Designing a minibinder against a DUF4410 domain-containing protein

A phenylalanine, set between glycines in a loop, is the most distinctive residue of this site on a DUF4410 domain-containing protein from Bacteroidota. The helices around it carry several arginines and lysines. The binder has 68 residues, with its first and second helices joined by a loop.

Target sequence: MKHSQKLQWLFVALFFLCSATATFSQSLKSVFTDSESPLTYLGIDFTKNKLLDIGNPDDIRNRIYGSINDLTVNEPKNYDFMGAFHKSKVDNDLSAVKKSNAKININDILSTNQDDYNRLKESDIASVVKGLDLSGKSGVGFLFVYEAMRKIDKKSTAAIWATFVDMKTKKVLLTERMEVIPAGFGFRNFWASGIKKVLKEIEKNKFAEWKSKHGS

Starting binder: NQLKDDLNEIFDNGMLRIDDQLQAQARRQKRAAGDDSDSTEGEDKVIDALQPVVIAAEAAHDAFLASL

Predicted structure:
Amino acid sequence: MKHSQKLQWLFVALFFLCSATATFSQSLKSVFTDSESPLTYLGIDFTKNKLLDIGNPDDIRNRIYGSINDLTVNEPKNYDFMGAFHKSKVDNDLSAVKKSNAKININDILSTNQDDYNRLKESDIASVVKGLDLSGKSGVGFLFVYEAMRKIDKKSTAAIWATFVDMKTKKVLLTERMEVIPAGFGFRNFWASGIKKVLKEIEKNKFAEWKSKHGS
Amino acid sequence: NQLKDDLNEIFDNGMLRIDDQLQAQARRQKRAAGDDSDSTEGEDKVIDALQPVVIAAEAAHDAFLASL
């Protein structure tokens, strides 16, 4: 390739990178600045989750994960997505995460390795999103990716990623890991409260932070 | 087994209603004392203090399911 052709090729590649970055920035910007822009709540992906405690992995995969997901759409007083994202409407479509969660190998749920608590990177979240069946969907989706349910002695923590997705391209627009202290009665309610507390943190603090960083 | 699933759902939802009521009571007491913070530490401590009673109830529930 001649020198002038190599320079033209580099300029074209740089132009594509700049255009793609600007497109993602504008998609995410409207999520935080326009209360009428659509947002789809996709639910909770558990496919990478590790329980660092005793439990019944068959019951967790086959009942509890689905029950936690159902809580987030059936208990709007505890899970107020419209309030948290300053939206006039948030559509719910849990079908993609329920399909992915049904494929979890039950042998992958329990862990005795404490290093599993802080394991996932943004590239892992991108892989989770790539695995979702978002066929026929468009616009911005929001999902939680549950990383870890950790109980050590008398201290429990949940690690959860809040994630915005372009549903047509299946690209992660923004993802952020949060750690919260669950509270509740019984296994389902205790770990579901991790999602409740993350959503409350979004309402109180993170939405404004994200709007400041991405809204202008 | 559908019966076991239904009994688990009843137990989980019952525990959630009790949790919700205790947190609402704790919030009312906090506001009455003039504390307008968004902290849930006080509510979480009440929930944590009741865990031994809940653990006993869970064990009884699980034992009943195992008897079916």
């Amino acid at each position: 390739m001649k020198h002038s052709q190599k320079l033209q090729w580099l300029f074209v590649a740089l132009f594509f990178l700049c255009s793609a970055t600007a497109t993602f920035s504008q998609s995410l910007k409207s999520v935080f600045t326009d209360s009428e822009s659509p947002l789809t709540y996709l639910g909770i992906d558990f496919t990478k989750n590790k329980l660092l405690d005793i439990g019944n992995p068959d019951d967790i995969r086959n009942r509890i994960y689905g029950s936690i997901n159902d809580l987030t759409v059936n208990e709007p007083k505890n899970y107020d997505f419209m309030g948290a994202f300053h939206k006039s409407k948030v559509d719910n479509d849990l079908s993609a995460v329920k399909k992915s969660n049904a494929k979890i190998n039950i042998n992958d749920i329990l862990s005795t390795n404490q290093d599993d608590y802080n394991r996932l990177k943004e590239s892992d979240i991108a892989s989770v999103v790539k695995g979702l069946d978002l066929s026929g969907k468009s616009g911005v989706g929001f999902l939680f990716v549950y990383e870890a349910m950790r109980k050590i002695d008398k201290k429990s923590t949940a690690a959860i990623w809040a994630t915005f997705v372009d549903m047509k391209t299946k690209k992660v627009l923004l993802t952020e890991r949060m750690e919260v202290i669950p509270a509740g009665f019984g296994f389902r309610n205790f770990w579901a409260s991790g999602i409740k507390k993350v959503l409350k943190e979004i309402e109180k603090n993170k939405f404004a932070e994200w709007k400041s960083k991405h809204g202008s | 087994n559908q019966l076991k699933d239904d009994l688990n759902e009843i137990f989980d939802n019952g525990m959630l209603r009790i949790d919700d009521q205790l947190q609402a009571q704790a919030r009312r007491q906090k506001r009455a004392a003039g504390d307008d913070s968004d902290s849930t530490e006080g509510e979480d401590k009440v929930i944590d203090a009741l865990q031994p009673v809940v653990i006993a109830a869970e064990a009884a529930h699980d034992a009943f399911l195992a008897s079916l």

All structures are computed, and each effect comes from a model's assessment of the interface, not from experiment. The phenylalanine is the target's F185. Each candidate makes one or more swaps in the binder and is compared with the working design, the best one so far.

1. Q: What does D38L, in the binder's loop, do? A: It is predicted to impair binding severely, and is dropped. D38 lies against the target's K204 and makes a backbone hydrogen bond with it. Leucine touches target E203 and K204, but the hydrogen bond disappears, as does the contact of binder I47 with target A183. An acidic side chain probably suits the neighbouring lysine better than a greasy one.

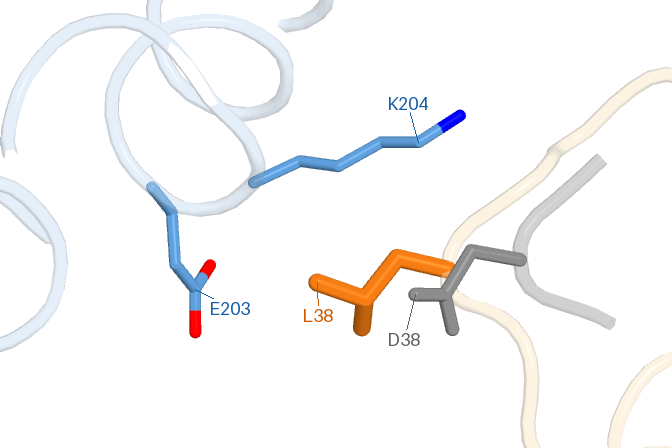
D38L beside target E203 and K204, with the old side chain in gray, the new one in orange and target residues in blue. Only one of the repeated predictions is pictured each time, with dashes for its possible hydrogen bonds; the discussion ignores those that don't recur across predictions.

2. Q: How does N8E, in the first helix, fare? A: The candidate is a far poorer predicted binder, so N8 stays. Asparagine rests against the target's R63, which might seem to invite an acid, yet with glutamate the model cannot place the binder reliably. Repulsion from the nearby target D59, or the extra length, may be responsible.

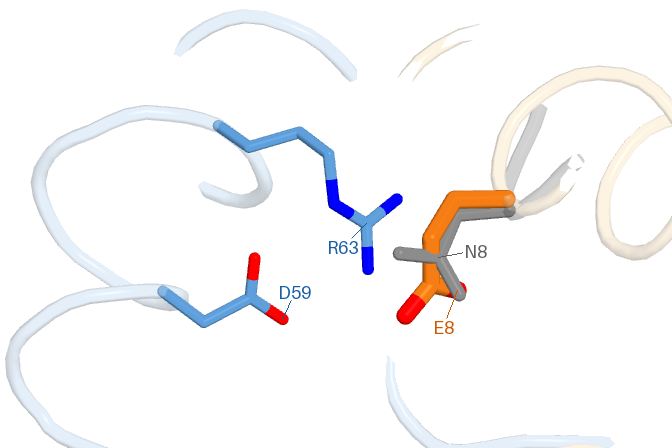
N8E laid onto the earlier design's pose, near target D59 and R63.

3. Q: What comes of N13S, further along that helix? A: Predicted binding is about the same, and the swap is not kept. N13 forms a hydrogen bond with the target's R188, which the shorter serine only grazes. Meanwhile binder E58 gains a hydrogen bond to the backbone of target F187. The bond from N13 seems either dispensable or offset by that gain.

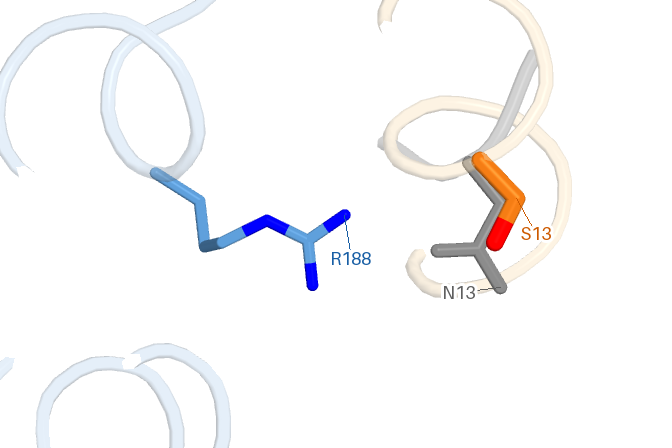
N13S next to target R188.

4. Q: And D12E, one position earlier? A: The modelled interaction gets much weaker, so D12 remains. This aspartate forms a salt bridge with target R63, nestles against R188, and makes backbone hydrogen bonds with R188 and N189. Glutamate keeps the charge but yields no trustworthy complex, suggesting that this spot depends on the exact reach of the side chain.

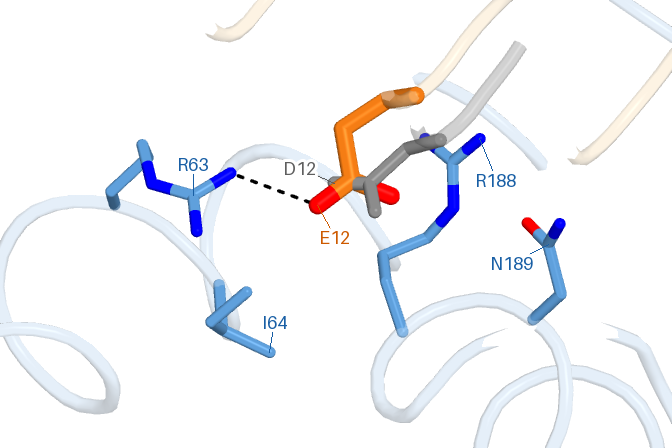
D12E among target R63, I64, R188 and N189.

5. Q: What is the effect of Q23M, in the first helix? A: The predicted effect is neutral, and the working design is unchanged. Q23 just brushes the target's K196, while methionine finds no lasting partner. Elsewhere binder E9 gains a salt bridge with target R63, and binder D5 moves against R63 and near the like-charged D59, with no net benefit.

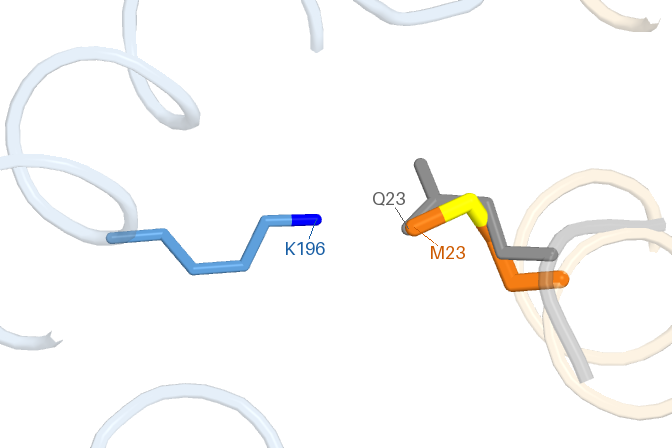
Q23M near target K196.

6. Q: What happens with D12L/I47M/E58T, spread over both helices? A: This candidate is predicted to bind far worse and is discarded. Leucine cannot reproduce the salt bridge from D12 to target R63. I47 had covered target A183, G184 and F185, and E58 had skimmed G186 and F187. No dependable binding position emerges. Given the result with D12E, position 12 is a suspect, but the swaps cannot be separated.

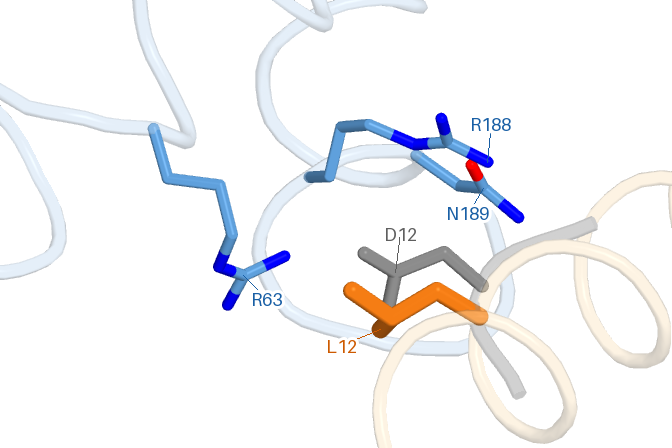
D12L, one of the candidate's swaps, with target R63, R188 and N189.

7. Q: What does R28A, late in the first helix, do? A: It is predicted to improve binding and enters the working design. Neither arginine nor alanine holds a steady contact with the target, so contacts do not explain the gain. Possibly alanine stabilises the helix, or shedding a positive charge helps near a site rich in basic residues.

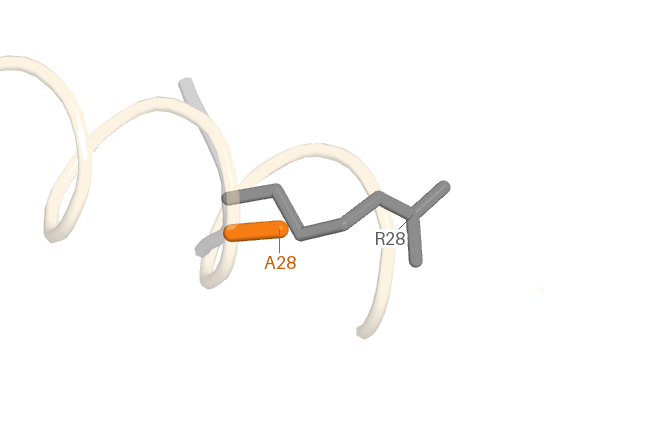
R28A, with no target residue close enough to be drawn.

8. Q: How does R17I/D38N/I47V, involving both helices and the loop, turn out? A: The predicted effect is strongly negative, and none of the swaps is retained. Together they remove the charge that pairs R17 with target E75, neutralise D38 beside target K204, and shorten the side chain lying over target A183, G184 and F185. The binder's placement becomes uncertain, and any of these changes could contribute.

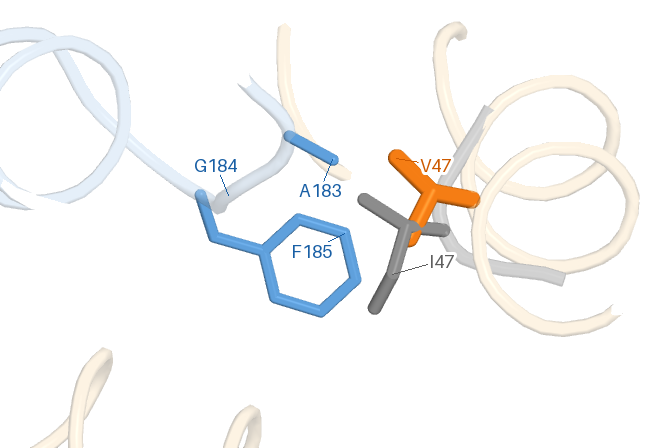
I47V laid onto the earlier design's pose, by target A183, G184 and F185.

9. Q: What follows from L16D, in the middle of the first helix? A: The candidate is a much poorer predicted binder, so L16 stays. Leucine sits against target E75 and N189. Aspartate instead forms a salt bridge with R188 and a hydrogen bond with N189, and the binder shifts. Binder D19 and Q23 gain hydrogen bonds, but N8 leaves target R63, and D12 loses both its R63 salt bridge and its backbone bond to R188. The new polar contacts apparently cannot repay the disruption around D12.

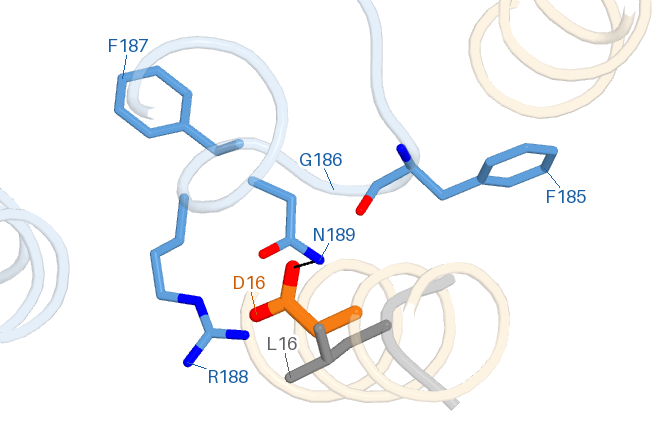
L16D with the old binder laid onto the new pose, beside target F185 through N189.

10. Q: What about Q23D, back at position 23? A: It is predicted to impair binding and is set aside. Glutamine lightly touches target A183 and K196, whereas aspartate holds on to neither. Methionine also lacked contacts, at no cost, so their loss is an unlikely cause. Aspartate may instead unsettle the helix, particularly with binder D19 and D20 a turn away.

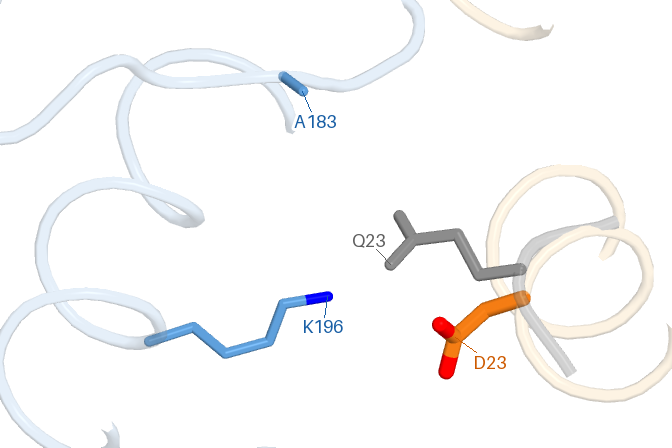
Q23D near target A183 and K196.

11. Q: How does L16K compare with the working design? A: The modelled interaction is essentially unchanged, and leucine is kept. Lysine preserves the contact with target N189, reaches L71 and forms a salt bridge with E75, but binder R17 loses its own bridge to E75. One ion pair seems simply to replace another. Unlike aspartate, lysine has a long hydrocarbon stem that may stand in for leucine.

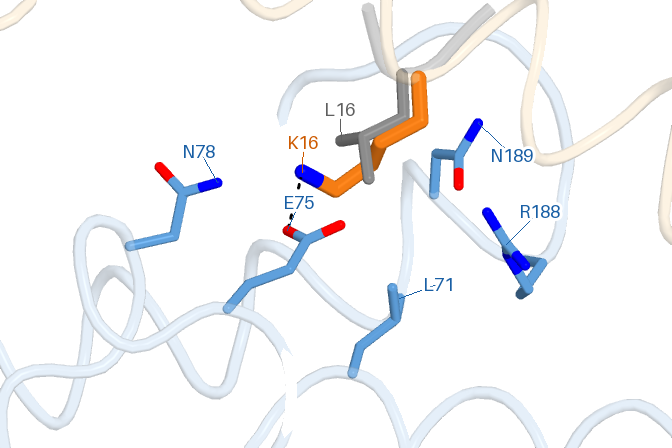
L16K among target L71, E75, N78, R188 and N189.

12. Q: What does Q51N, in the second helix, bring? A: The candidate is predicted to bind worse and is not taken forward. Q51 makes a hydrogen bond to the backbone of target G184. Asparagine offers the same amide on a shorter stem and makes no stable contact, probably because it falls short. Binder L16 also loses touch with target E75.

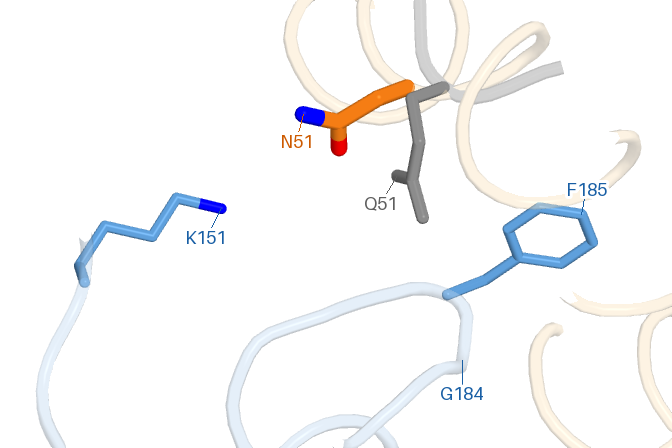
Q51N near target K151, G184 and F185.

13. Q: What is the result of N8S/N13D/A26L, all in the first helix? A: This is a better predicted binder and becomes the working design. Serine keeps position 8 against target R63. D13 turns the hydrogen bond with target R188 into a salt bridge, while position 26 stays clear of the target before and after. The new charge pair is a plausible source of the gain, though no swap is isolated.

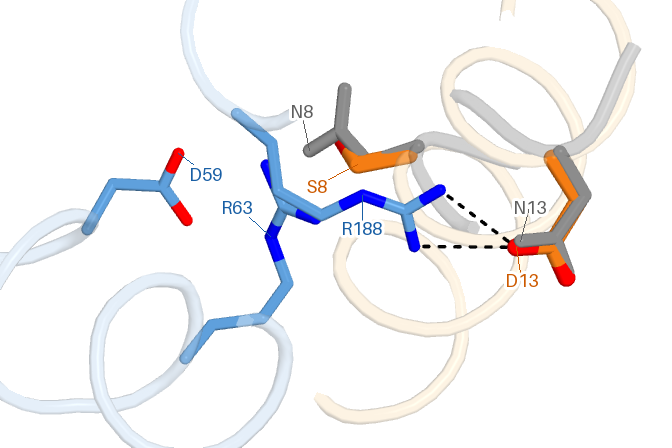
N8S and N13D with target D59, R63 and R188.

14. Q: How does E9D/R17A/I47H, across both helices, fare? A: The modelled interaction becomes far weaker, and the candidate is dropped. E9 forms salt bridges with target R63 and R188 and a hydrogen bond with S67, which a shorter acid may struggle to span. Alanine cannot pair with target E75 as R17 does, and histidine puts a polar ring where I47 meets the F185 loop. No credible complex results, so the individual costs remain unknown.

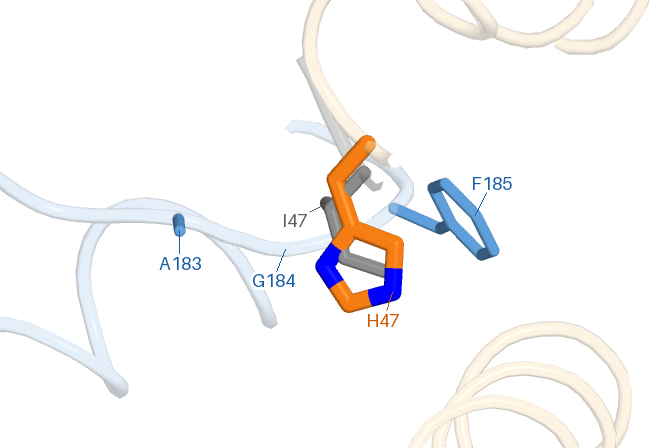
I47H laid onto the earlier design's pose, by target A183, G184 and F185.

15. Q: What does D19E, in the first helix, do? A: The predicted effect is positive, and the swap joins the working design. D19 simply leans on the target's F185. Glutamate keeps that contact, extends to G184, makes a hydrogen bond to the F185 backbone and forms a salt bridge with K196. The extra methylene probably brings the same charge within reach of these partners.

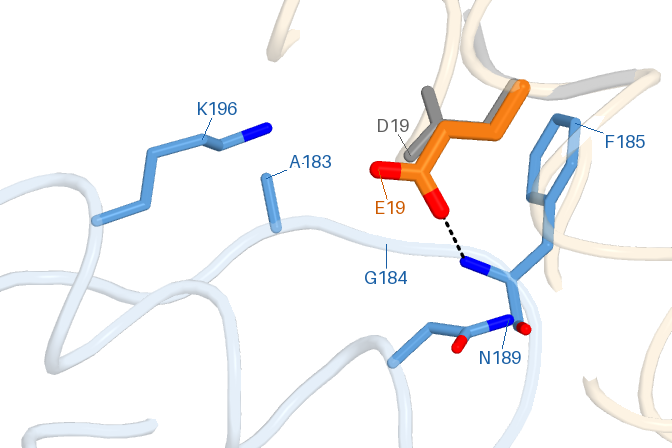
D19E with target A183, G184, F185, N189 and K196.

16. Q: What comes of D5I/L50I/V54K, in the first and second helices? A: The candidate is predicted to bind much worse and is not adopted. I5 still touches target R63, without the like charge that D5 places near D59. K54 stays against target F185 as valine did, but I50 loses the leucine's contact with it. Binder L22 also leaves F185, I47 leaves A183, and Q51 loses its bond to G184. A loosened grip on this loop is the likely cause, though no single swap can be blamed.

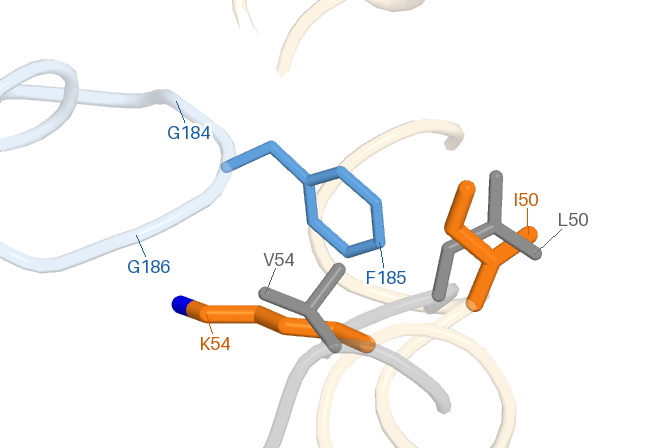
L50I and V54K beside target G184, F185 and G186.

The best design overall carries N8S/N13D/D19E/A26L/R28A. It is predicted to bind far better than the starting binder, and its interface is modelled with confidence.

Final binder: NQLKDDLSEIFDDGMLRIEDQLQAQLRAQKRAAGDDSDSTEGEDKVIDALQPVVIAAEAAHDAFLASL

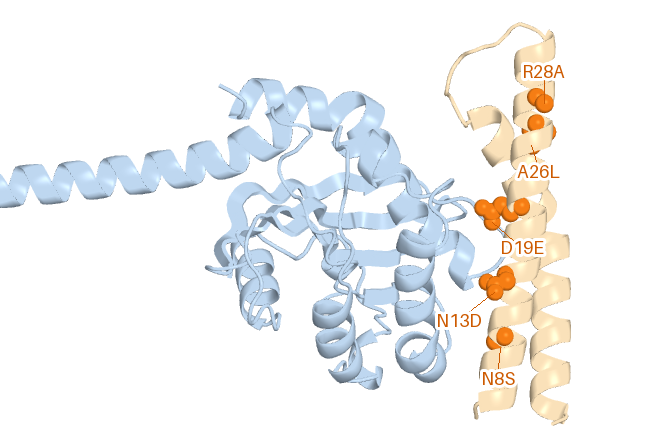
The whole final complex, with the target in pale blue, the binder in pale orange and side chains that differ from the start as orange spheres.

The predictions favor a largely hydrophobic cradle for target F185, formed by binder M15, I18, L22, I47, L50 and V54, although these were never varied singly. At its rim they favor polar side chains with enough reach: E19 for the target's F185 backbone and K196, and Q51 for the G184 backbone.

Facing target R63 and R188, the preferred binder has aspartate specifically at 12, supported by E9 and probably D13, with a small neutral residue at 8. Leucine or lysine suits position 16. Binder R17, D38 and D44 complement target E75, K204 and K197 respectively, and alanine is favored over arginine at 28, away from the interface.

The models argue against glutamate at binder positions 8 or 12, aspartate at 16 or 23, leucine at 38 and a shorter amide at 51. Despite the site's many basic residues, they favor an acid only where its position and length fit.